Reshaping an antibody against a thermonuclease family protein

The surface this antibody Fv covered was a patchwork of loops and helices, with acidic side chains alongside exposed hydrophobic ones. It belonged to a thermonuclease family protein from a Bacteroidales bacterium. All structures and binding changes here came from a model's assessment of each interface, not from measurement.

Target sequence: MLIIGIVLLLFQSPEYTGTIIHVTDGDTFVLQCEQGSIKIRMDGIDAPEKDQPFGSESTNFMKQYLYKKSTVKTNGVDRYGRTIGTLYVDGININLLSVQKGYSWHFKKYSSDPELSSAEVQAKKEKKGLWEDPDAIAPWEWRKLNSK

Starting antibody: VH: EVQLQESGPSLVKPSQTLSLTCSVTGDSLSSPGASWIRKFPGNKLEYMGYIYRGAGPHYHPSLKSRISITRDTSKNQYYLQLNSVTTEDTATYYCARTSLRYWGQGTSVTVSS VL: DIVLTQSPATLSVTPGDSVSLSCRASQSVGKLLHWYQQKSHESPRLLIKYASTLMSGIPSRFSGSGSGTDFTLSINSVETEDFGMYFCQQVVSNSRTFGGGTKLEIK

Modelled complex:
């Protein structure tokens, strides 16, 4: 009697390994893979807009990873066609690091990640980065104020 | 209460560099940085630029070629340099928090031969 | 660059009058516009941020409205301490441009 082993295949979101070739802003970049270029929107965070206060600083934080070997763990595609994902450089979660250092907000409308939430609370308490301004406004509020 | 105070020369000759200091007191937390604003004769205001505690600076585009804003966080001081001044740089110079909630008293600078 | 035009340049009123000060932008700034007051021998004071949000400690007789290119600062029943200069400022671009100001003076 042959025993047939069932191999459980876990469906995994695609991972991309490549090089960051362009930083659009603090939460959006272009990854060059073997198959081509992919526009990545960083999952669970919202960075100040490029023209928003601290926006240039958030963009420059991401520019330190320009031309670095990187891994992106994807989590779908947004309504603009951007790949949503988590950026890893040298094994470090850069989405989390951005929140920890006060270069991005935890985007609570689209993410309930407790690690991002805890990182944001701690960055606020320590007045890291954008949190040095007690009147900092969220990028989603800035977009409302700047609409039209 | 947070207080800002500008200091520096009240008279500068044309073609020289204007150098001003902003001293911040009364803030027990790390200072969030500073902005520099000037008011010309005739009551016109110009936002010159700003610097964060750990990042920046950012400059008004018309001043980019001759302005420098720097900081010394150990002294809680922020500095303005304006190179190649002319009589048109005669103004009252203010420092303020980057949010512009708190302003210094201003220091009057005349550029004259 | 974004030009802010304030009108009138001077406004002469009697205490108790209600007034409106205009600020017009050369291109849309959304609601990214602030209002400041500067009295004689004082530093500017932020009155209203983002077109309509009144700052803590500012009397409720001050209000702001508008979006896009047309903005208004209103003072309901002017008091003697309200006389001075009023400036609008756009905070969309790095220039953070101020308007030319409106002088509010006693008639």
């Amino acid at each position: 009697m042959l025993i047939i082993g069932i191999v459980l295949l876990l469906f995994q979101s695609p991972e991309y390994t490549g090089t960051i070739i362009h930083v659009t802003d603090g939460d959006t970049f272009v990854l060059q893979c073997e198959q081509g270029s992919i526009k990545i929107r960083m999952d669970g965070i919202d960075a100040p807009e490029k023209d928003q206060p601290f926006g240039s600083e958030s963009t420059n934080f991401m520019k330190q990873y320009l031309y670095k070997k990187s891994t992106v763990k994807t989590n779908g595609v947004d309504r603009y066609g951007r790949t949503i994902g988590t950026l890893y450089v040298d094994g470090i979660n850069i989405n989390l690091l951005s929140v920890q250092k006060g270069y991005s907000w935890h985007f609570k409308k689209y993410s309930s990640d407790p690690e991002l939430s805890s990182a944001e609370v701690q960055a606020k308490k320590e007045k890291k980065g954008l949190w040095e301004d007690p009147d900092a406004i969220a990028p989603w509020e800035w977009r409302k104020l700047n609409s039209k | 209460e947070v207080q800002l105070q500008e200091s520096g020369p009240s008279l500068v000759k044309p073609s020289q560099t204007l150098s001003l200091t902003c001293s911040v007191t009364g803030d027990s937390l790390s200072s969030p940085g500073a902005s520099w604003i000037r008011k010309f004769p005739g009551n016109k205001l110009e936002y010159m630029g700003y610097i964060y505690r750990g990042a920046g600076p950012h400059y008004h585009p018309s001043l980019k070629s001759r302005i420098s804003i720097t900081r010394d966080t150990s002294k809680n001081q922020y500095y303005l340099q304006l190179n190649s001044v002319t009589t048109e740089d005669t103004a009252t110079y203010y420092c303020a928090r980057t949010s512009l909630r708190y302003w210094g008293q201003g220091t009057s600078v005349t550029v004259s031969s | 660059d974004i030009v802010l035009t304030q009108s009138p340049a001077t406004l002469s009123v009697t205490p108790g009058d209600s007034v409106s000060l205009s600020c017009r932008a050369s291109q849309s700034v959304g609601k990214l516009l602030h209002w400041y007051q500067q009295k004689s021998h004082e530093s500017p004071r932020l009155l209203i941020k983002y077109a309509s949000t009144l700052m803590s400690g500012i009397p409720s007789r001050f209000s702001g409205s508008g979006s896009g290119t047309d903005f208004t600062l209103s003072i309901n029943s002017v008091e003697t301490e309200d006389f001075g200069m009023y400036f609008c400022q756009q905070v969309v671009s790095n220039s953070r441009t101020f308007g030319g100001g409106t002088k509010l003076e006693i008639k």

Heavy- and light-chain residues carry the prefixes H: and L:, and unprefixed residues are the target's. Numbering runs sequentially along each chain rather than following an antibody scheme. Each candidate was built on, and compared with, the best design so far: the baseline.

The first candidate paired L:p.Gly30Tyr with L:p.Lys31Arg. L:Gly30 had grazed Leu145 through Lys148, while L:Lys31 lay against Leu145, their backbones hydrogen-bonded. The predicted effect was strongly negative. The model could not place the antibody confidently, perhaps because the bulkier loop no longer fitted.

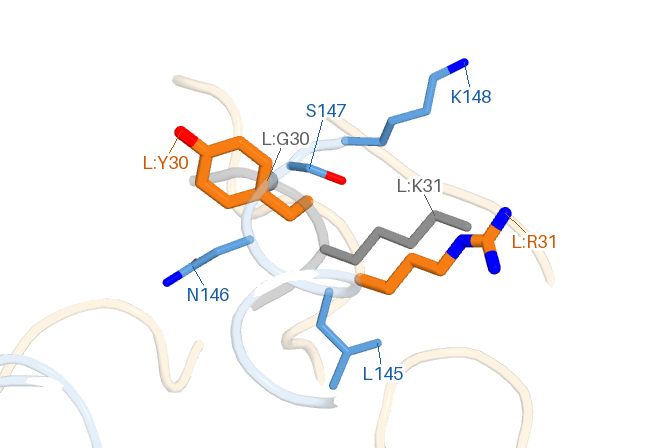
L:p.Gly30Tyr and L:p.Lys31Arg beside Leu145 through Lys148, with old side chains gray, new ones orange and target residues blue. The close-ups each come from a single predicted structure, whose polar contacts are dashed; a bond that most other predictions lack is treated as absent in the text.

Next came H:p.Tyr52Phe, L:p.Val92Lys and L:p.Ser93Lys. H:Tyr52 had touched Phe54, Glu57 and Glu132 and hydrogen-bonded to the Phe54 backbone. L:Val92 had brushed Asp51 and Asn146, while L:Ser93 had no steady partner. This candidate was predicted to bind more tightly and became the baseline. H:Phe52 traded the hydrogen bond for contact with Pro53, L:Lys92 rested on Asn146, and L:Lys93 formed a salt bridge with Asp51. Positive charge plausibly suited this acidic edge.

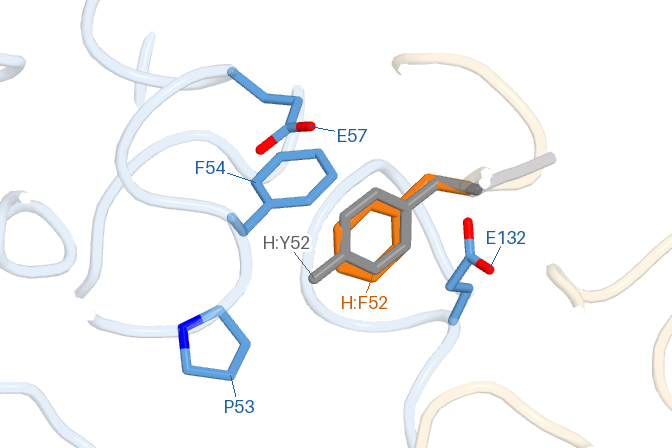
H:p.Tyr52Phe among Pro53, Phe54, Glu57 and Glu132.

H:p.Gly33Arg and L:p.Tyr50Met replaced a glycine whose backbone hydrogen-bonded to Glu132 and a tyrosine lying across Ile137 and Leu145. By the model, binding became far less likely. H:Arg33 reached Pro53 and paired with Asp133 but lost the backbone bond, and L:Met50 held only Leu145. The new salt bridge apparently could not repay those losses.

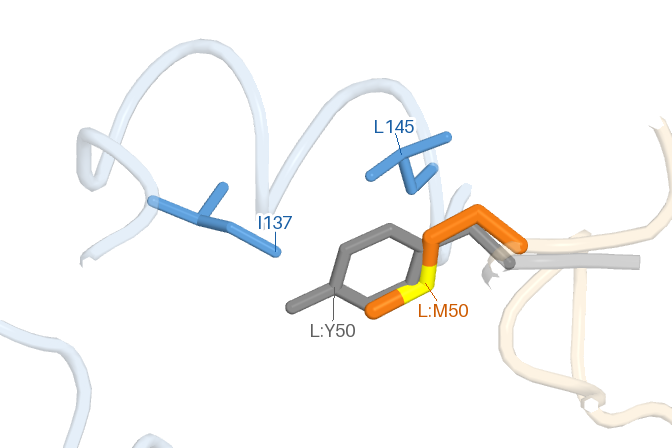
L:p.Tyr50Met beside Ile137 and Leu145.

H:p.Thr98Ile changed a residue without steady contacts, and L:p.Asn94Arg one that skimmed Asp51. The predicted effect was positive, and both were carried forward. H:Ile98 just reached Glu132, while L:Arg94 hydrogen-bonded to Ser56. Arginine's longer reach may have helped, though neither substitution was tested alone.

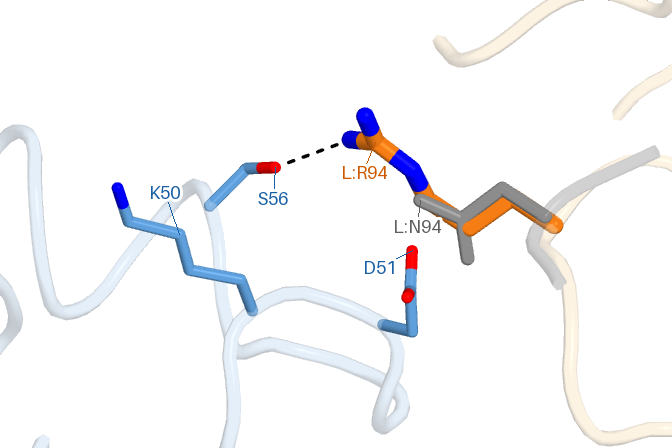
L:p.Asn94Arg near Lys50, Asp51 and Ser56.

Another candidate combined L:p.Leu32Gln and L:p.Lys92Asp. L:Leu32 had nestled against Trp142, Leu145 and Asn146, the last also touched by L:Lys92. It was predicted to bind much more weakly. The antibody adopted a different pose, with L:Gln32 hydrogen-bonded to Trp140 and L:Asp92 paired with Lys144. Losing a hydrophobic anchor while reversing a nearby charge probably undermined the original fit.

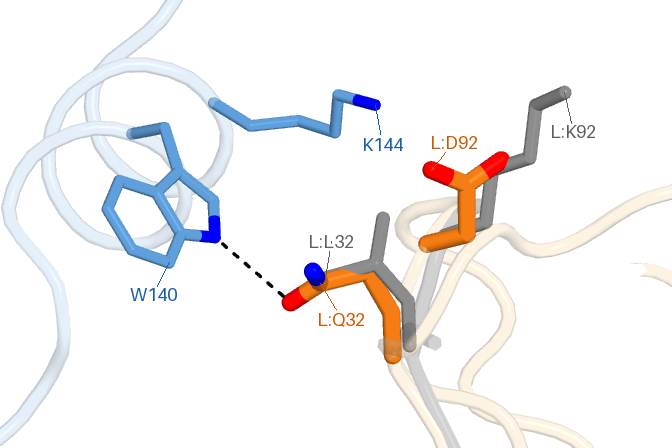
L:p.Leu32Gln and L:p.Lys92Asp near Trp140 and Lys144, with the old binder laid onto the new pose.

H:p.Leu29Asp, H:p.Ala55Val and L:p.Arg96Phe arrived together. H:Leu29 had contacted Lys127 and Glu132, H:Ala55 had rested on Glu57, and L:Arg96 had grazed Pro53. The predicted effect was sharply negative. No reliable pose emerged, so contacts could not explain why.

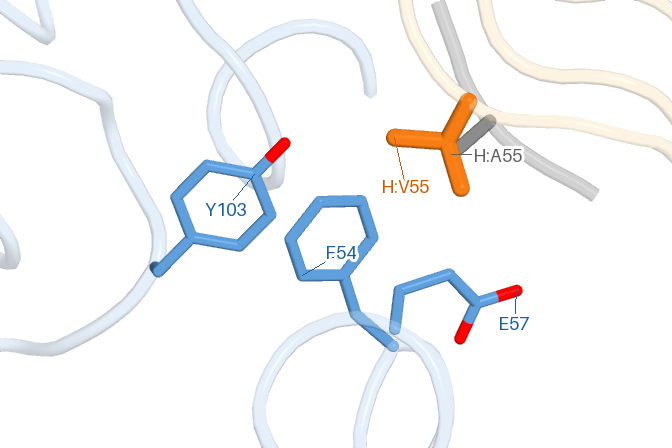
H:p.Ala55Val with Phe54, Glu57 and Tyr103.

H:p.Gly33Arg returned with H:p.Ala55Pro and L:p.Arg94His, at positions that had engaged Glu132, Glu57 and Ser56, respectively. This candidate was less likely to bind, by the model. H:Arg33 shifted to Asp133, H:Pro55 only brushed Asn60, and L:His94 met Asp51 and the Lys50 backbone. H:Arg53 gained a salt bridge to Glu132, but both it and H:33 lost their backbone bonds there, a possible cause of the decline.

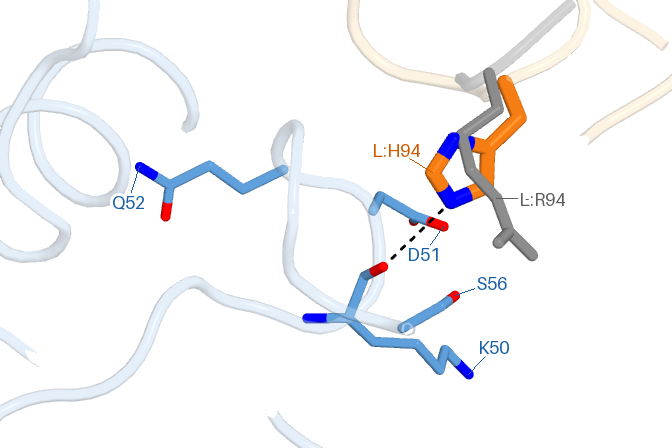
L:p.Arg94His among Lys50, Asp51, Gln52 and Ser56.

The following candidate carried H:p.Gly33Ala, L:p.Val29Ile and L:p.Ser95Pro. H:Gly33 had its backbone bond to Glu132, L:Val29 had skimmed Leu145 and Asn146, and L:Ser95 had no regular partner. Predicted to bind more tightly, it became the baseline. H:Ala33 kept the bond and added packing against Glu132, while neither new light-chain residue made steady contact. H:Tyr50 took over from H:His58 in hydrogen-bonding to Glu57, and H:Arg53 reached the Lys127 backbone. The methyl group may have filled a small gap, or the light-chain changes may have steadied their loops.

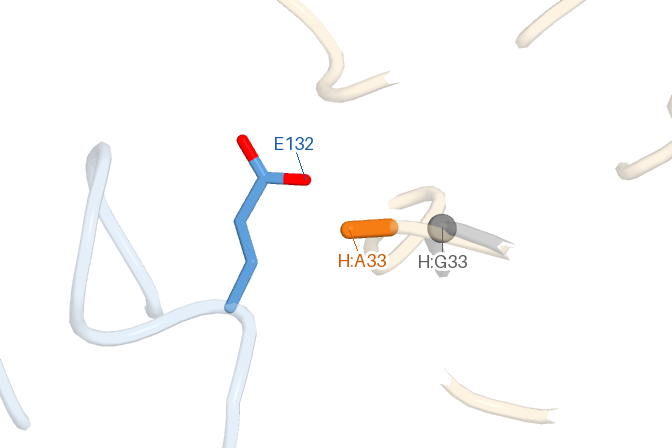
H:p.Gly33Ala beside Glu132.

H:p.Asp27Leu, L:p.Leu32Met and L:p.Tyr50Met altered the salt-bridge partner of Lys127 and the residues covering Ile137, Trp142 and Leu145. The result was predicted to bind far more weakly. L:Met32 preserved leucine's contacts, but H:Leu27 left Lys127, L:Met50 again missed Ile137, and H:Tyr50 lost Glu57. Flexible methionine seemed a poor stand-in for tyrosine's broad ring.

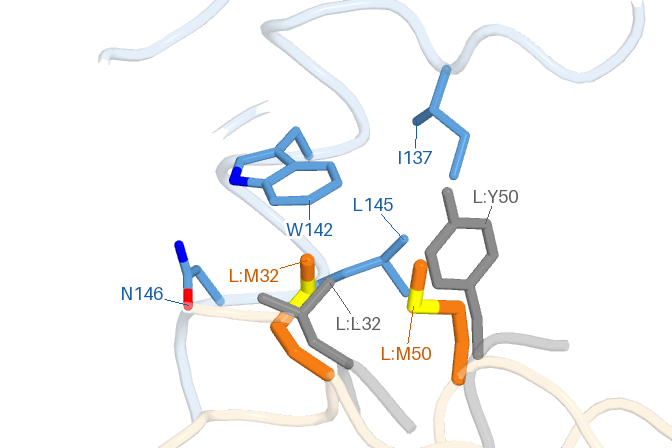
L:p.Leu32Met and L:p.Tyr50Met with Ile137, Trp142, Leu145 and Asn146.

Then came H:p.Ser31Gly, H:p.Ala55Val and H:p.Gly56Pro. H:Ser31 had brushed Glu132, while H:Ala55 and, more faintly, H:Gly56 had touched Glu57. The predicted effect was negative. H:Val55 added contact with Tyr103, but H:Pro56 had no steady partner and H:Ala33 lost its hydrogen bond. A bulkier, stiffer loop may have seated less well.

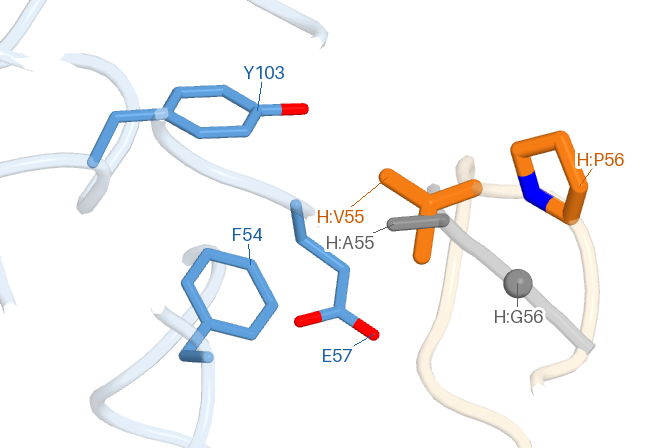
H:p.Ala55Val and H:p.Gly56Pro near Phe54, Glu57 and Tyr103.

H:p.Ser31Gly and H:p.Ala55Val were also tried with H:p.Arg101Asp, replacing the salt-bridge partner of Asp135. The model rated binding less likely. H:Asp101 put a negative charge beside Asp135, which also lost its hydrogen bond from H:Ser99. Repulsion plausibly contributed, although H:Arg71 gained a salt bridge to Glu132.

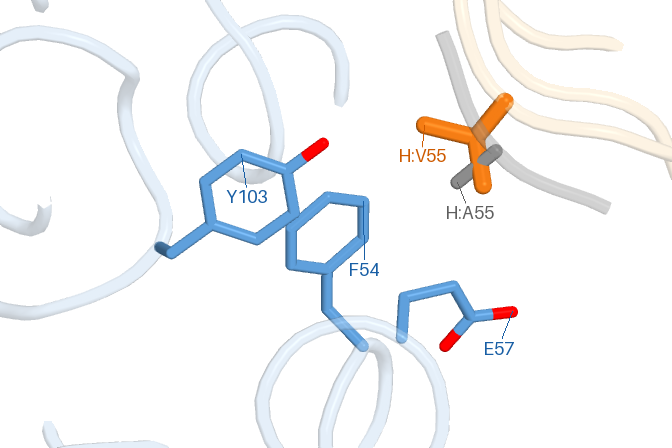
H:p.Ala55Val beside Phe54, Glu57 and Tyr103.

H:p.Ser30Gly, H:p.Arg97Ser and H:p.Ser99Gly all trimmed side chains. H:Ser30 had no lasting contact, H:Arg97 had skimmed Glu132 and Pro134, and H:Ser99 had hydrogen-bonded to Asp135. Predicted binding was about unchanged, and the baseline stayed. That hydrogen bond vanished, as did H:Ala33's hold on Glu132 and H:Arg53's salt bridge, while H:Phe52 regained Glu57. The contacts did not explain this tolerance.

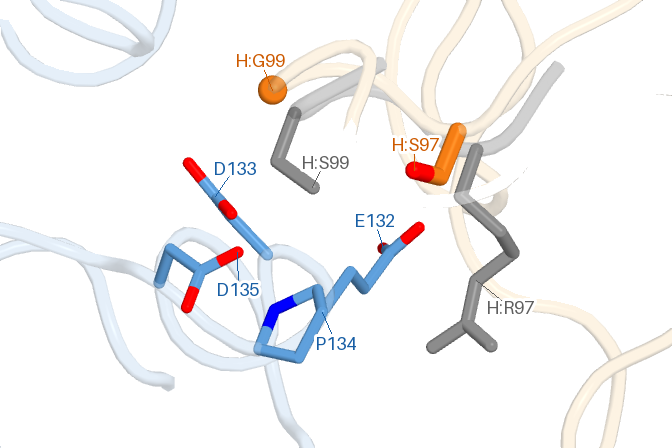
H:p.Ser99Gly and H:p.Arg97Ser along Glu132 through Asp135.

H:p.Asp27Trp, H:p.Ala55Val and the framework substitution L:p.Lys49His changed residues that had met Lys127, Glu57 and, lightly, Asp135. The combination was predicted to bind more weakly. H:Val55 added Phe54 and L:His49 settled against Asp135, but Lys127 lost both its salt bridge and its backbone bond with H:Arg53. Extra packing apparently did not replace those polar links.

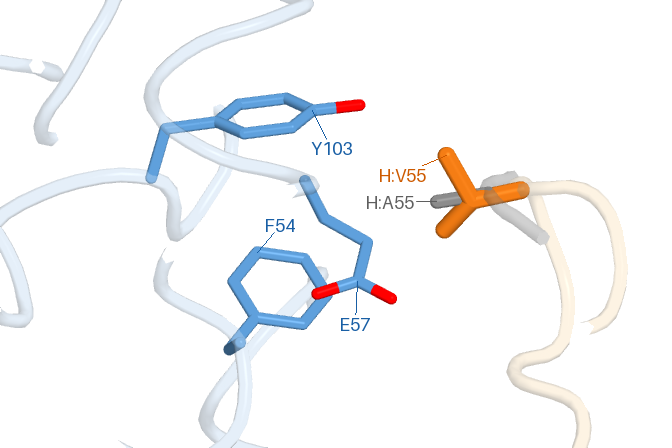
H:p.Ala55Val among Phe54, Glu57 and Tyr103.

H:p.Ser31Gly and H:p.Ala55Val, at the positions touching Glu132 and Glu57, then appeared by themselves. The predicted effect was negative. H:Val55 reached Tyr103, but H:Ala33 and H:Arg53 no longer packed against Glu132. Branched valine may have nudged the heavy chain aside, though the glycine could also be responsible. The pair thus needed neither H:p.Gly56Pro nor H:p.Arg101Asp to lower predicted binding.

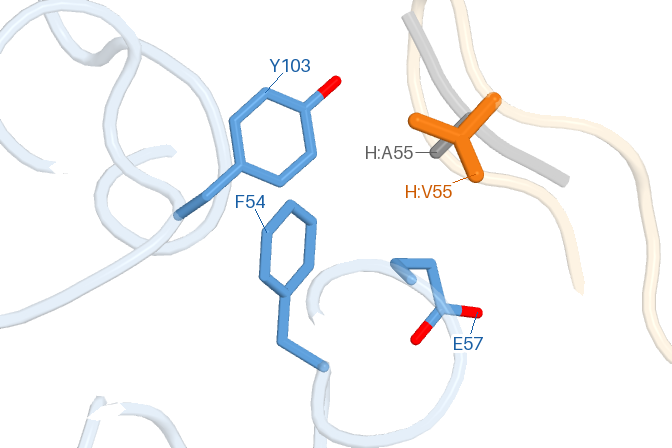
H:p.Ala55Val near Phe54, Glu57 and Tyr103.

H:p.Asp27Trp, H:p.Ser31Thr and H:p.Ala33Ser revisited the partner of Lys127 and two neighbours of Glu132. By the model, this candidate was less likely to bind. H:Trp27 lay against Lys127 without pairing its charge, and H:Thr31 and H:Ser33 merely grazed Glu132. A looser grip at both sites was a plausible cause.

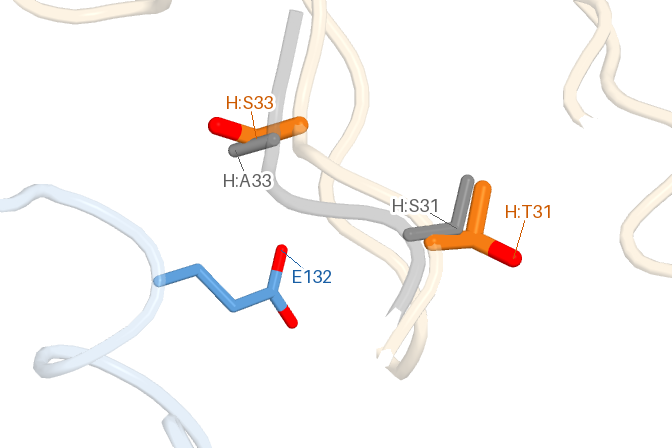
H:p.Ala33Ser and H:p.Ser31Thr beside Glu132.

H:p.Tyr50Met and L:p.Tyr50Thr replaced the tyrosine hydrogen-bonded to Glu57 and the one spanning Ile137 and Leu145. The predicted effect was strongly negative. H:Met50 made no steady contact, leaving Glu57 to H:His58 and H:Phe52, and L:Thr50 kept only Leu145. Like methionine before it, threonine seemed unable to span the hydrophobic patch.

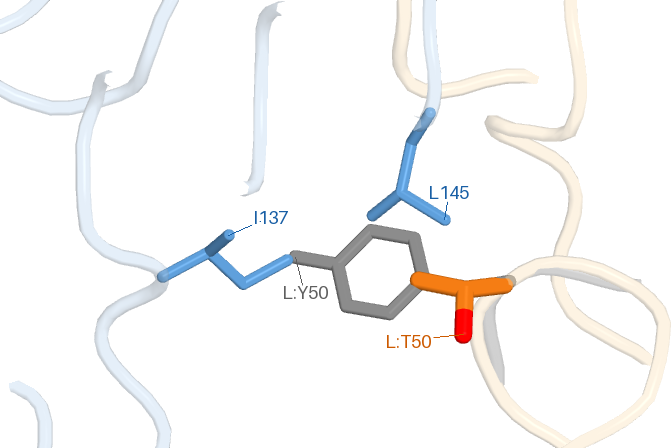
L:p.Tyr50Thr beside Ile137 and Leu145.

The best design was therefore the eighth candidate, which had a confidently modelled interface and was predicted to bind far more tightly than the start. It carried H:p.Gly33Ala, H:p.Tyr52Phe, H:p.Thr98Ile, L:p.Val29Ile, L:p.Val92Lys, L:p.Ser93Lys, L:p.Asn94Arg and L:p.Ser95Pro.

Final antibody: VH: EVQLQESGPSLVKPSQTLSLTCSVTGDSLSSPAASWIRKFPGNKLEYMGYIFRGAGPHYHPSLKSRISITRDTSKNQYYLQLNSVTTEDTATYYCARISLRYWGQGTSVTVSS VL: DIVLTQSPATLSVTPGDSVSLSCRASQSIGKLLHWYQQKSHESPRLLIKYASTLMSGIPSRFSGSGSGTDFTLSINSVETEDFGMYFCQQVKKRPRTFGGGTKLEIK

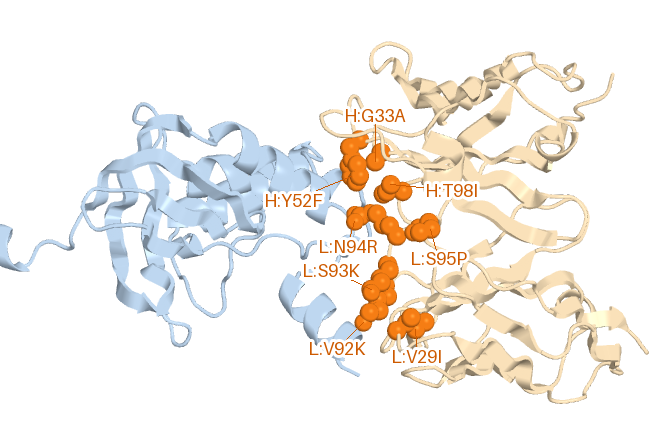
The final complex, with the target pale blue, the binder pale orange and side chains differing from the start as orange spheres.

Substitutions always came in groups, so lessons about single positions remained inferences. On the hydrophobic patch, the predictions favored a ring at L:Tyr50 spanning Ile137 and Leu145, nonpolar L:Leu32 against Trp142, and L:Lys31's backbone bonded to Leu145. Nearby they favored long, positive side chains, with L:Lys92 reaching Asn146, and L:Arg94 and L:Arg96 hydrogen-bonding to the backbone from Lys50 to Gln52.

On the heavy chain, they favored small alanines at H:33 and H:55, aromatic H:Tyr50 and H:Phe52 against Glu57 and Phe54, and complementary charges: H:Asp27 with Lys127, H:Arg53 with Glu132 and H:Arg101 with Asp135. The side chains at H:30, H:97 and H:99 appeared dispensable. The predictions argued against combinations that enlarged L:Gly30 or H:Ala55, went beyond alanine at H:33, replaced H:Ser31, removed the L:Tyr50 ring, or gave up the charges at H:27, H:101 or L:92.